Q: The target is a HIT domain-containing protein from Hyphomicrobiales.

Target sequence: MTDAKNQLSNTGLHAPGCVFCALRDTPNVVARNELTFAVRDTTPVTHLHTLVLPCRHAATYFDLTESELAAANELLRHLRLEIMKADPSVKGFNVGANIGLVSGQTIFHCHIHLIPRREGDVPDPLGGVRAVIPDKMRY

Starting minibinder sequence: QRRRRDRLKVRADASDDEVFVFLFQFFGEGFMERLQKVRVRAEAGADPDEQERRFRALYRQALSEVEDPESRAALRRFFAQQLRELREIHRRQQ

Predicted complex (target, then binder):
């Protein structure tokens, strides 16, 4: 009851000036479920880089309800399979979100990055998400 | 100069939301992040002259790359509105 009421209230209050709110009901959406939707990033880190977002204008990953987290995970799992089917060269993924201005978030509508990875896309991928602090990528 | 992006258009009387979508499609998340960063910094009390310079650079970039006359008209109106909002933010902080 509480999560559904909060989501309906927040969904009814569109956030003006938020590009992700504006995209939600457009043909740009490549996948959706009840509480989340996905769009391709148009300046992708890798080909088929996809964003998964709550339909509600929730500022950060930590503002998502349990139902929204489950819906986002379901959509991520669907997109993984869809991407691998569309491009068999994809052999892995990085998944993450920037939370807060100090971590690089500038649009405060939560967007989870799904970044396909392919053999040879970097010389040495060891370290993965540690590269958010570039000098710490290697361990 | 990409053919796919050059087909993207927006009506001169498009809403602000429609222009936001157009900018995302044409320039990508990075452009939208830079545009939003100007507002975030302004709300945090950053130097008004610097934020206005950054804003105007984004506007000049958009008009230099978008050729369609109706899309350009929508961008001019949209950026004029965004500049008024930016200046209002700065005024409140004096």
């Amino acid at each position: 009851m509480t999560d559904a009421k909060n989501q309906l209230s927040n969904t009814g209050l569109h956030a003006p000036g938020c590009v992700f709110c504006a995209l939600r009901d457009t043909p740009n959406v490549v996948a959706r479920n009840e509480l989340t939707f996905a769009v391709r990033d148009t300046t992708p880190v890798t080909h088929l880089h996809t964003l998964v977002l709550p339909c509600r204008h929730a500022a950060t990953y930590f503002d998502l309800t349990e139902s929204e987290l489950a819906a986002a995970n379901e959509l991520l799992r669907h997109l993984r399979l869809e991407i691998m089917k569309a491009d068999p060269s994809v052999k892995g993924f990085n998944v993450g979100a920037n939370i807060g201005l100090v971590s690089g978030q500038t649009i405060f509508h939560c967007h989870i990055h799904l970044i396909p990875r392919r053999e040879g896309d970097v010389p040495d991928p060891l370290g993965g998400v540690r590269a958010v602090i570039p000098d710490k990528m290697r361990y | 100069q990409r053919r796919r992006r050059d087909r993207l258009k927006v009506r001169a009387d498009a809403s602000d939301d429609e222009v936001f979508v157009f900018l995302f499609q044409f320039f990508g998340e990075g452009f939208m992040e830079r545009l939003q960063k100007v507002r975030v910094r302004a709300e945090a009390g950053a130097d008004p002259d610097e934020q206005e310079r950054r804003f105007r650079a984004l506007y000049r970039q958009a008009l230099s790359e978008v050729e369609d006359p109706e899309s350009r008209a929508a961008l001019r109106r949209f950026f004029a509105q965004q500049l008024r909002e930016l200046r209002e933010i700065h005024r409140r902080q004096q």

A: All the structures and binding changes discussed here are computed predictions, with no measurement to confirm them.

Q: What does G30H do in the binder's third helix, where Gly30 only grazes the target's Thr43?

A: Predicted binding is unchanged, so the starting design remains the baseline. Histidine also just grazes Thr43, apparently adding nothing useful, and the binder's Val40 loses its packing against target Leu101.

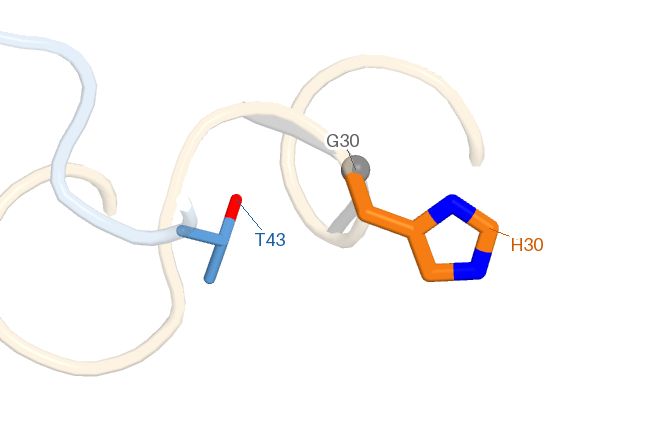
G30H near target Thr43, with the old binder laid onto the new pose, the old residue in gray, the new in orange and the target's in blue. Each close-up shows one of several predicted models, with close polar atoms joined by dashes; some don't hold up in repeat predictions, and the text doesn't count them.

Q: Binder Glu29 hydrogen-bonds to the target's His111 and lies close to its Asp41. What happens with E29L?

A: There is a large predicted gain, and this mutant becomes the baseline. Leu29 rests against target Phe20 and Asp41, and its backbone hydrogen-bonds to Thr42 and Thr43. The backbone of binder Gly30 also bonds to Thr43. Replacing repulsion between two negative charges with nonpolar packing probably outweighs the lost bond to His111.

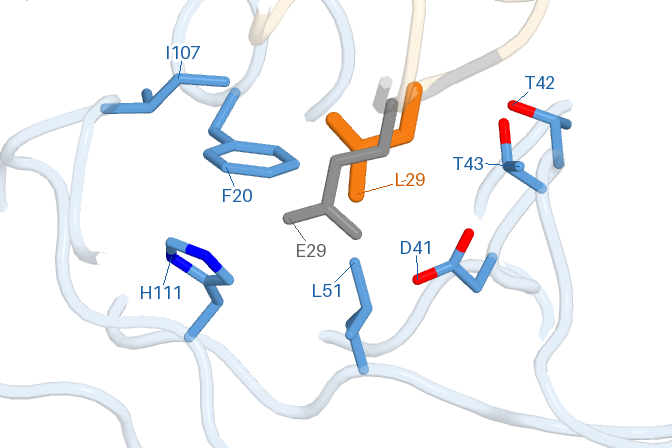
E29L among target Phe20, Asp41, Thr42, Thr43 and His111.

Q: Further along that helix, Val40 sits against target Leu101. How does V40A fare?

A: The modelled interaction gets weaker, so valine stays. Alanine only brushes the target's Leu101 and Phe108, and is probably too short to cover this hydrophobic patch.

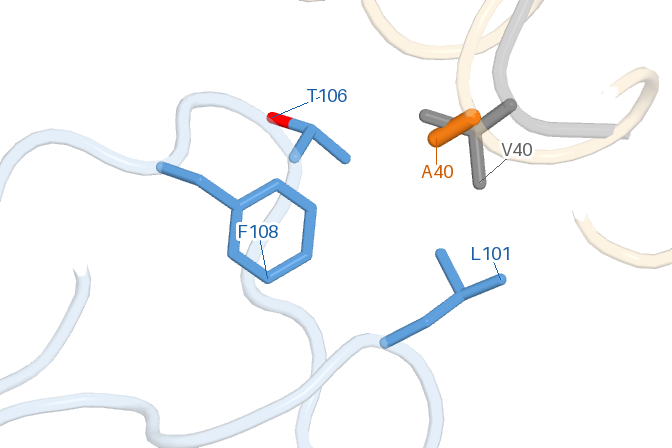
V40A beside target Leu101, Thr106 and Phe108.

Q: The binder's own Phe20, in its second helix, contacts target Gly17 and Val19. What about F20V?

A: Predicted binding is about the same, and the substitution is not kept. Valine reaches both residues, suggesting that the ring is dispensable. Binder Asp17 gains a hydrogen bond to the Gly17 backbone while binder Phe24 loses its backbone bond to target Thr42, and these changes may cancel.

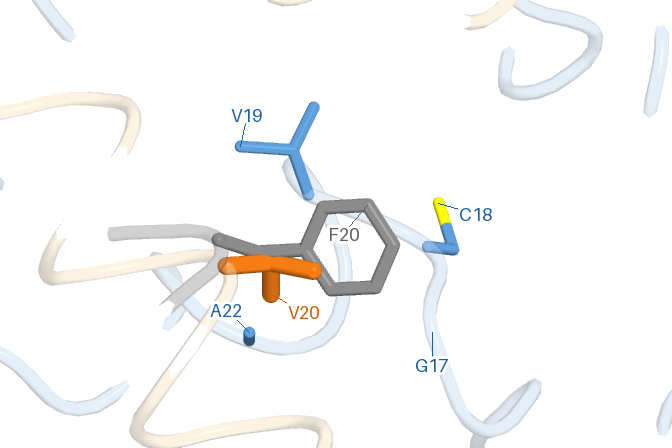
F20V with target Gly17, Cys18, Val19 and Ala22.

Q: Gln36, in the binder's third helix, lies against target Thr106 and Ile107. What comes of Q36N?

A: Predicted binding is improved, and Asn36 joins the baseline. It keeps both contacts and adds a hydrogen bond to the Thr106 backbone. Being one carbon shorter seems to position the amide better against this target loop.

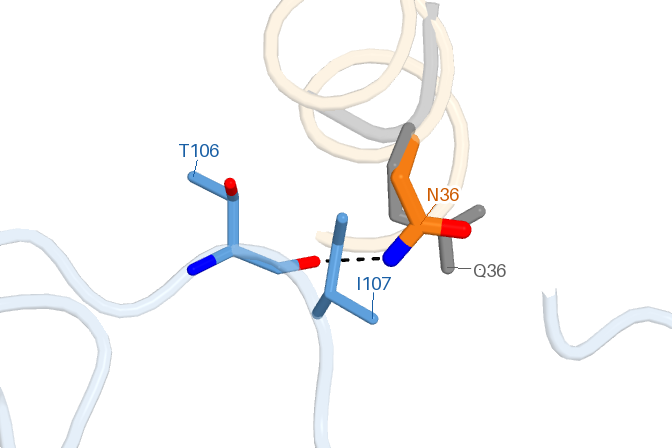
Q36N next to target Thr106 and Ile107.

Q: And if N36T replaces that asparagine, with its packing and its hydrogen bond?

A: The predicted loss is large, so Asn36 is retained. Threonine still touches target Thr106 and Ile107, but the hydrogen bond is gone, perhaps because its hydroxyl cannot reach. Binder Leu29 also loses its backbone bond to target Thr43, and binder Val40 its packing on Leu101, suggesting a wider disturbance.

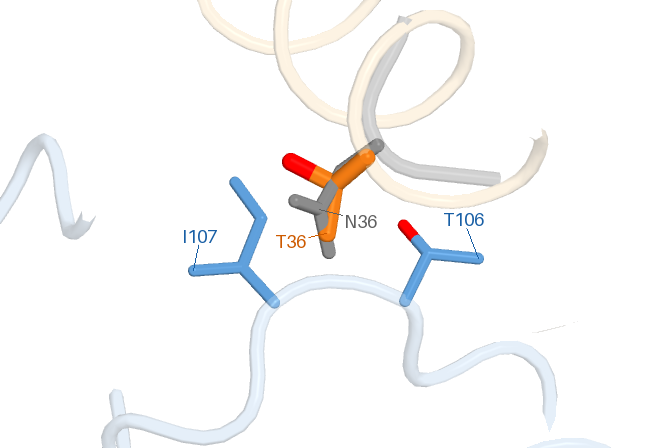
N36T next to target Thr106 and Ile107.

Q: Gly28, in the loop between the binder's second and third helices, lightly touches target Thr42 and Thr43. What does G28T do?

A: It reduces predicted binding, and glycine stays. Threonine packs against Thr42 and hydrogen-bonds to Thr43, but binder Leu29 loses contact with target Asp41. The turn may need a backbone shape that glycine adopts more easily than a branched residue.

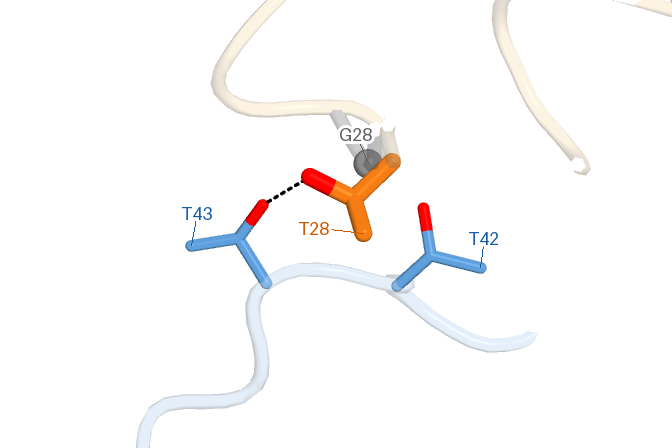
G28T alongside target Thr42 and Thr43.

Q: Next door, binder Phe27 has only marginal contact with target Thr43. Does F27Y matter?

A: The modelled interaction holds steady, and so does the baseline. Tyrosine is just as peripheral, and its hydroxyl appears to find no partner on the target.

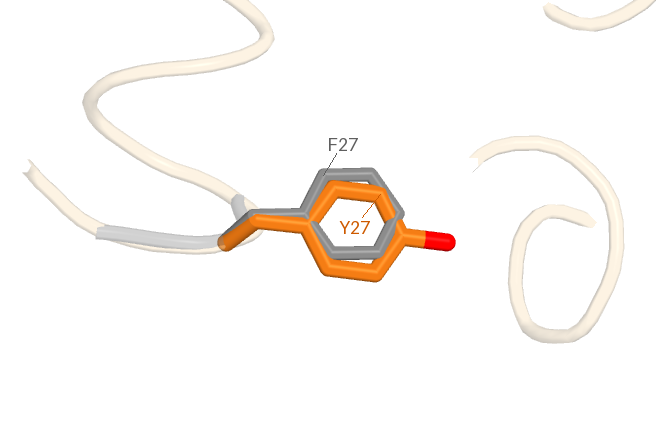
F27Y, with no target residue near enough to be drawn.

Q: Back at binder Phe20, which lies on target Gly17 and Val19, what about F20L?

A: This gives a predicted gain and is carried forward. Leucine keeps both contacts and adds target Ala22, while binder Glu33 gains a backbone hydrogen bond to target Thr106. Leucine may fit this surface better than a flat ring while reaching further than valine.

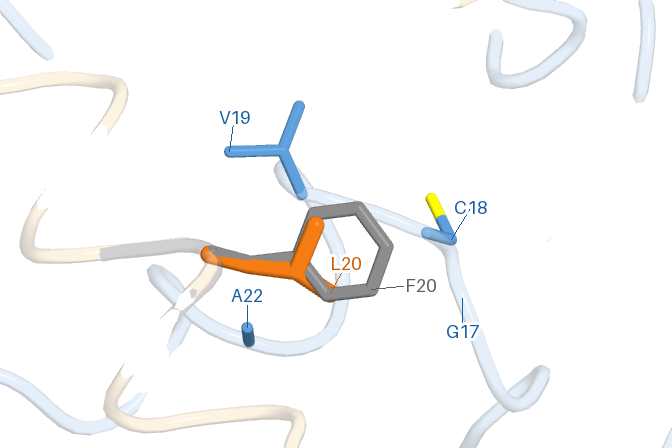
F20L with target Gly17, Cys18, Val19 and Ala22.

Q: Binder Gly30 now makes a backbone hydrogen bond to target Thr43. How does the G30Y mutant compare?

A: Its modelled interaction is weaker, so it is set aside. Tyrosine merely skims Thr43 without that bond, and binder Leu20 loses target Ala22. Histidine may have been tolerated because the earlier baseline had no such bond to lose.

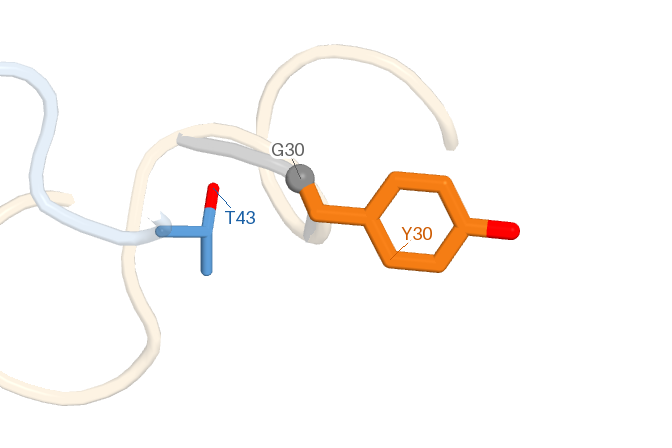
G30Y near target Thr43.

Q: Arg41, in the binder's third helix, has no consistent contact with the target. What follows from R41M?

A: There is no clear predicted gain or loss, and arginine remains. Methionine scarcely reaches target Leu101, probably too little contact to matter.

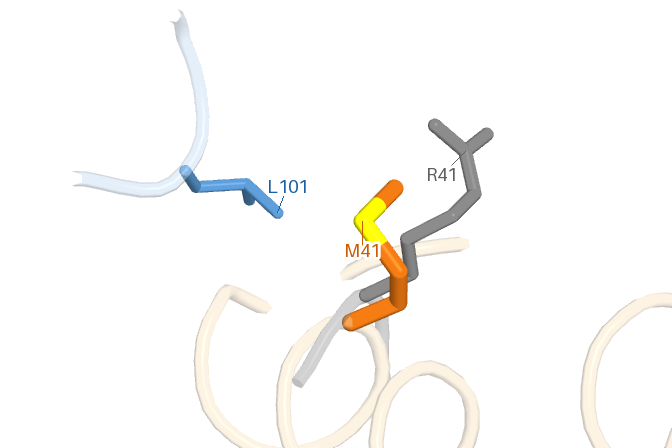
R41M near target Leu101.

Q: Phe24, in the binder's second helix, nestles against target Val19, Leu23 and Thr42, with a backbone hydrogen bond to Thr42. What about F24W?

A: Predicted binding is reduced, so Phe24 stays. Tryptophan keeps those interactions and adds the target's Phe20, Val39, Asp41 and Leu51, but binder Leu29 loses its own contact with Phe20. The bigger ring may crowd out a useful neighbour, so touching more residues need not mean fitting better.

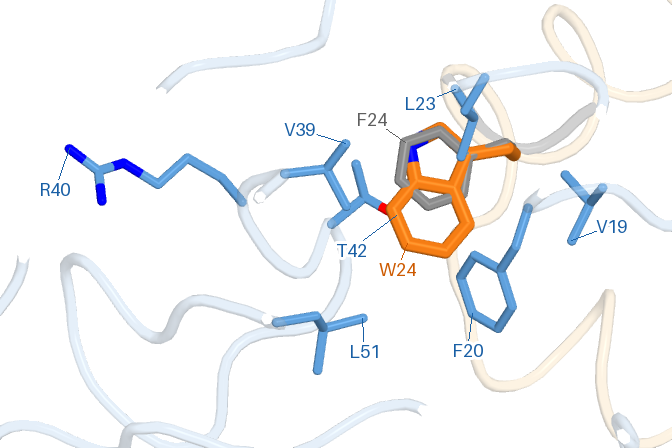
F24W among target Val19, Phe20, Leu23, Val39, Thr42 and Leu51.

Q: Met32, in the binder's third helix, leans on target Val19. What is the effect of M32Y?

A: A predicted loss, which leaves methionine in place. Tyrosine contacts target Val19 and Ile107 and hydrogen-bonds to the Gly17 backbone, and binder Leu29 also reaches Ile107. However, binder Glu33 loses its backbone bond to target Thr106, and binder Asn36 its packing on Thr106 and Ile107. The rigid ring may shift the helix against that loop.

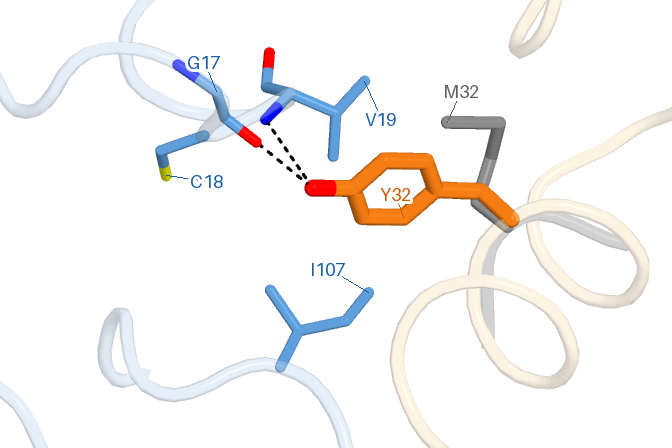
M32Y with target Gly17, Cys18, Val19 and Ile107.

Q: Binder Lys37 rests on target Thr106. What does reversing its charge with K37E do?

A: Predicted binding is essentially unchanged, and the baseline keeps lysine. Glutamate also rests on Thr106, and binder Arg41 picks up contact with target Leu101. The sign of the charge seems unimportant beside this neutral residue.

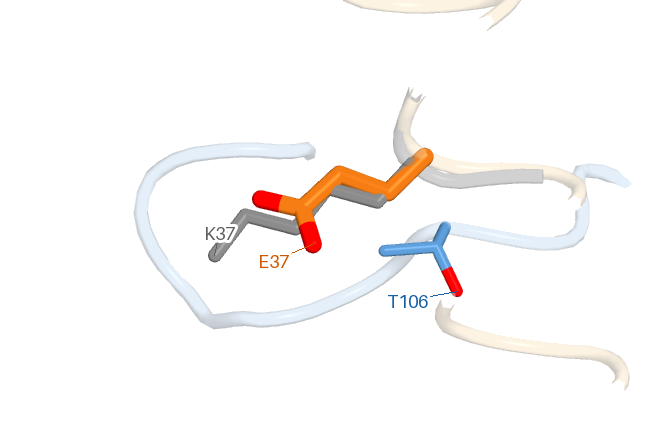
K37E beside target Thr106.

Q: Asp17, in the binder's second helix, hydrogen-bonds to target His14 and touches Ala22. How does D17Q turn out?

A: The modelled interaction gets weaker, so aspartate is kept. Glutamine holds on to Ala22 but loses the bond to His14, which probably favors a short, negatively charged partner.

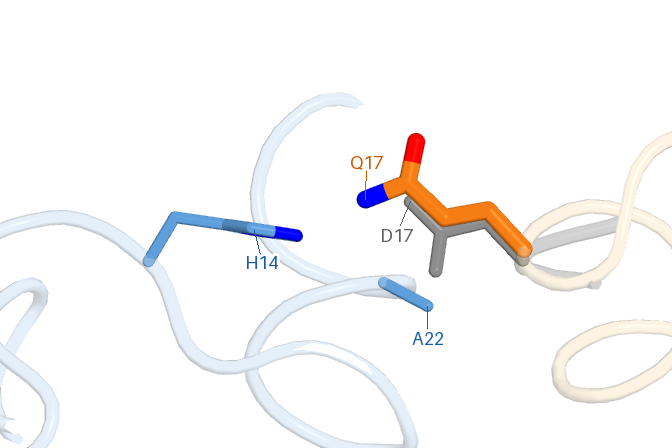
D17Q with target His14 and Ala22.

Q: Returning to binder Phe24, set against target Val19, Leu23 and Thr42, what happens with F24H?

A: This mutant shows a predicted loss and is dropped. Histidine retains Val19 and Leu23 but loses both the packing and the backbone bond at Thr42. Backbone bonds from binder Leu29 to target Thr43 and from binder Glu33 to target Thr106 also disappear. A smaller, more polar ring probably fills this site poorly.

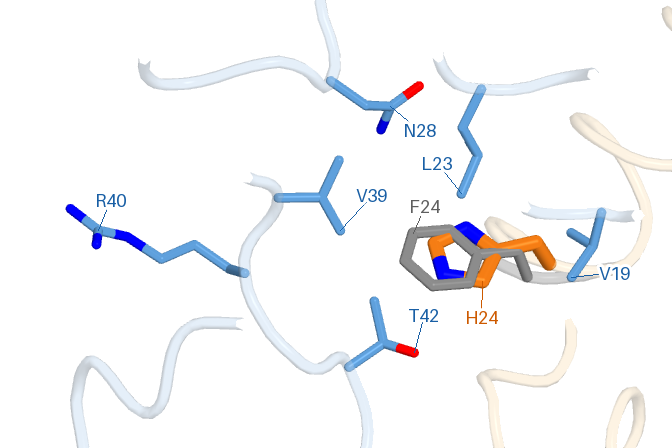
F24H among target Val19, Leu23, Val39 and Thr42.

Q: Which design comes out best overall?

A: The one combining E29L, Q36N and F20L. Its predicted binding is greatly improved over the start, and its interface is modelled with confidence.

Final sequence: QRRRRDRLKVRADASDDEVLVFLFQFFGLGFMERLNKVRVRAEAGADPDEQERRFRALYRQALSEVEDPESRAALRRFFAQQLRELREIHRRQQ

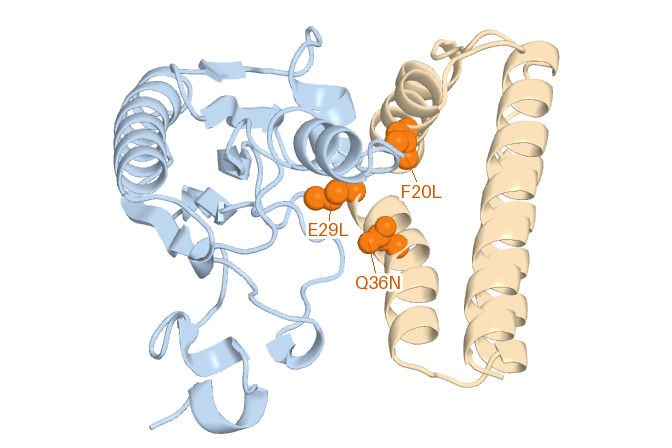
The whole final complex, with the target in pale blue, the binder in pale orange and the side chains from F20L, E29L and Q36N as orange spheres.

Q: What does this target want from a binder?

A: The predictions favor well-sized hydrophobic side chains on the binder's second and third helices. Leu20, Phe24, Leu29 and Met32 cover the target surface around Val19, Phe20 and Leu23, while binder Val40 meets target Leu101 and Phe108. Short polar side chains supply hydrogen bonds, from binder Asp17 to target His14 and from binder Asn36 to the backbone of target Thr106. Glycines at binder positions 28 and 30 suit the close approach to target Thr42 and Thr43.

They argue against a negative charge at binder position 29, a larger or more polar ring at 24, threonine at 28 or 36, tyrosine at 30 or 32, glutamine at 17 and alanine at 40. The substitutions at 27, 37 and 41 make little predicted difference.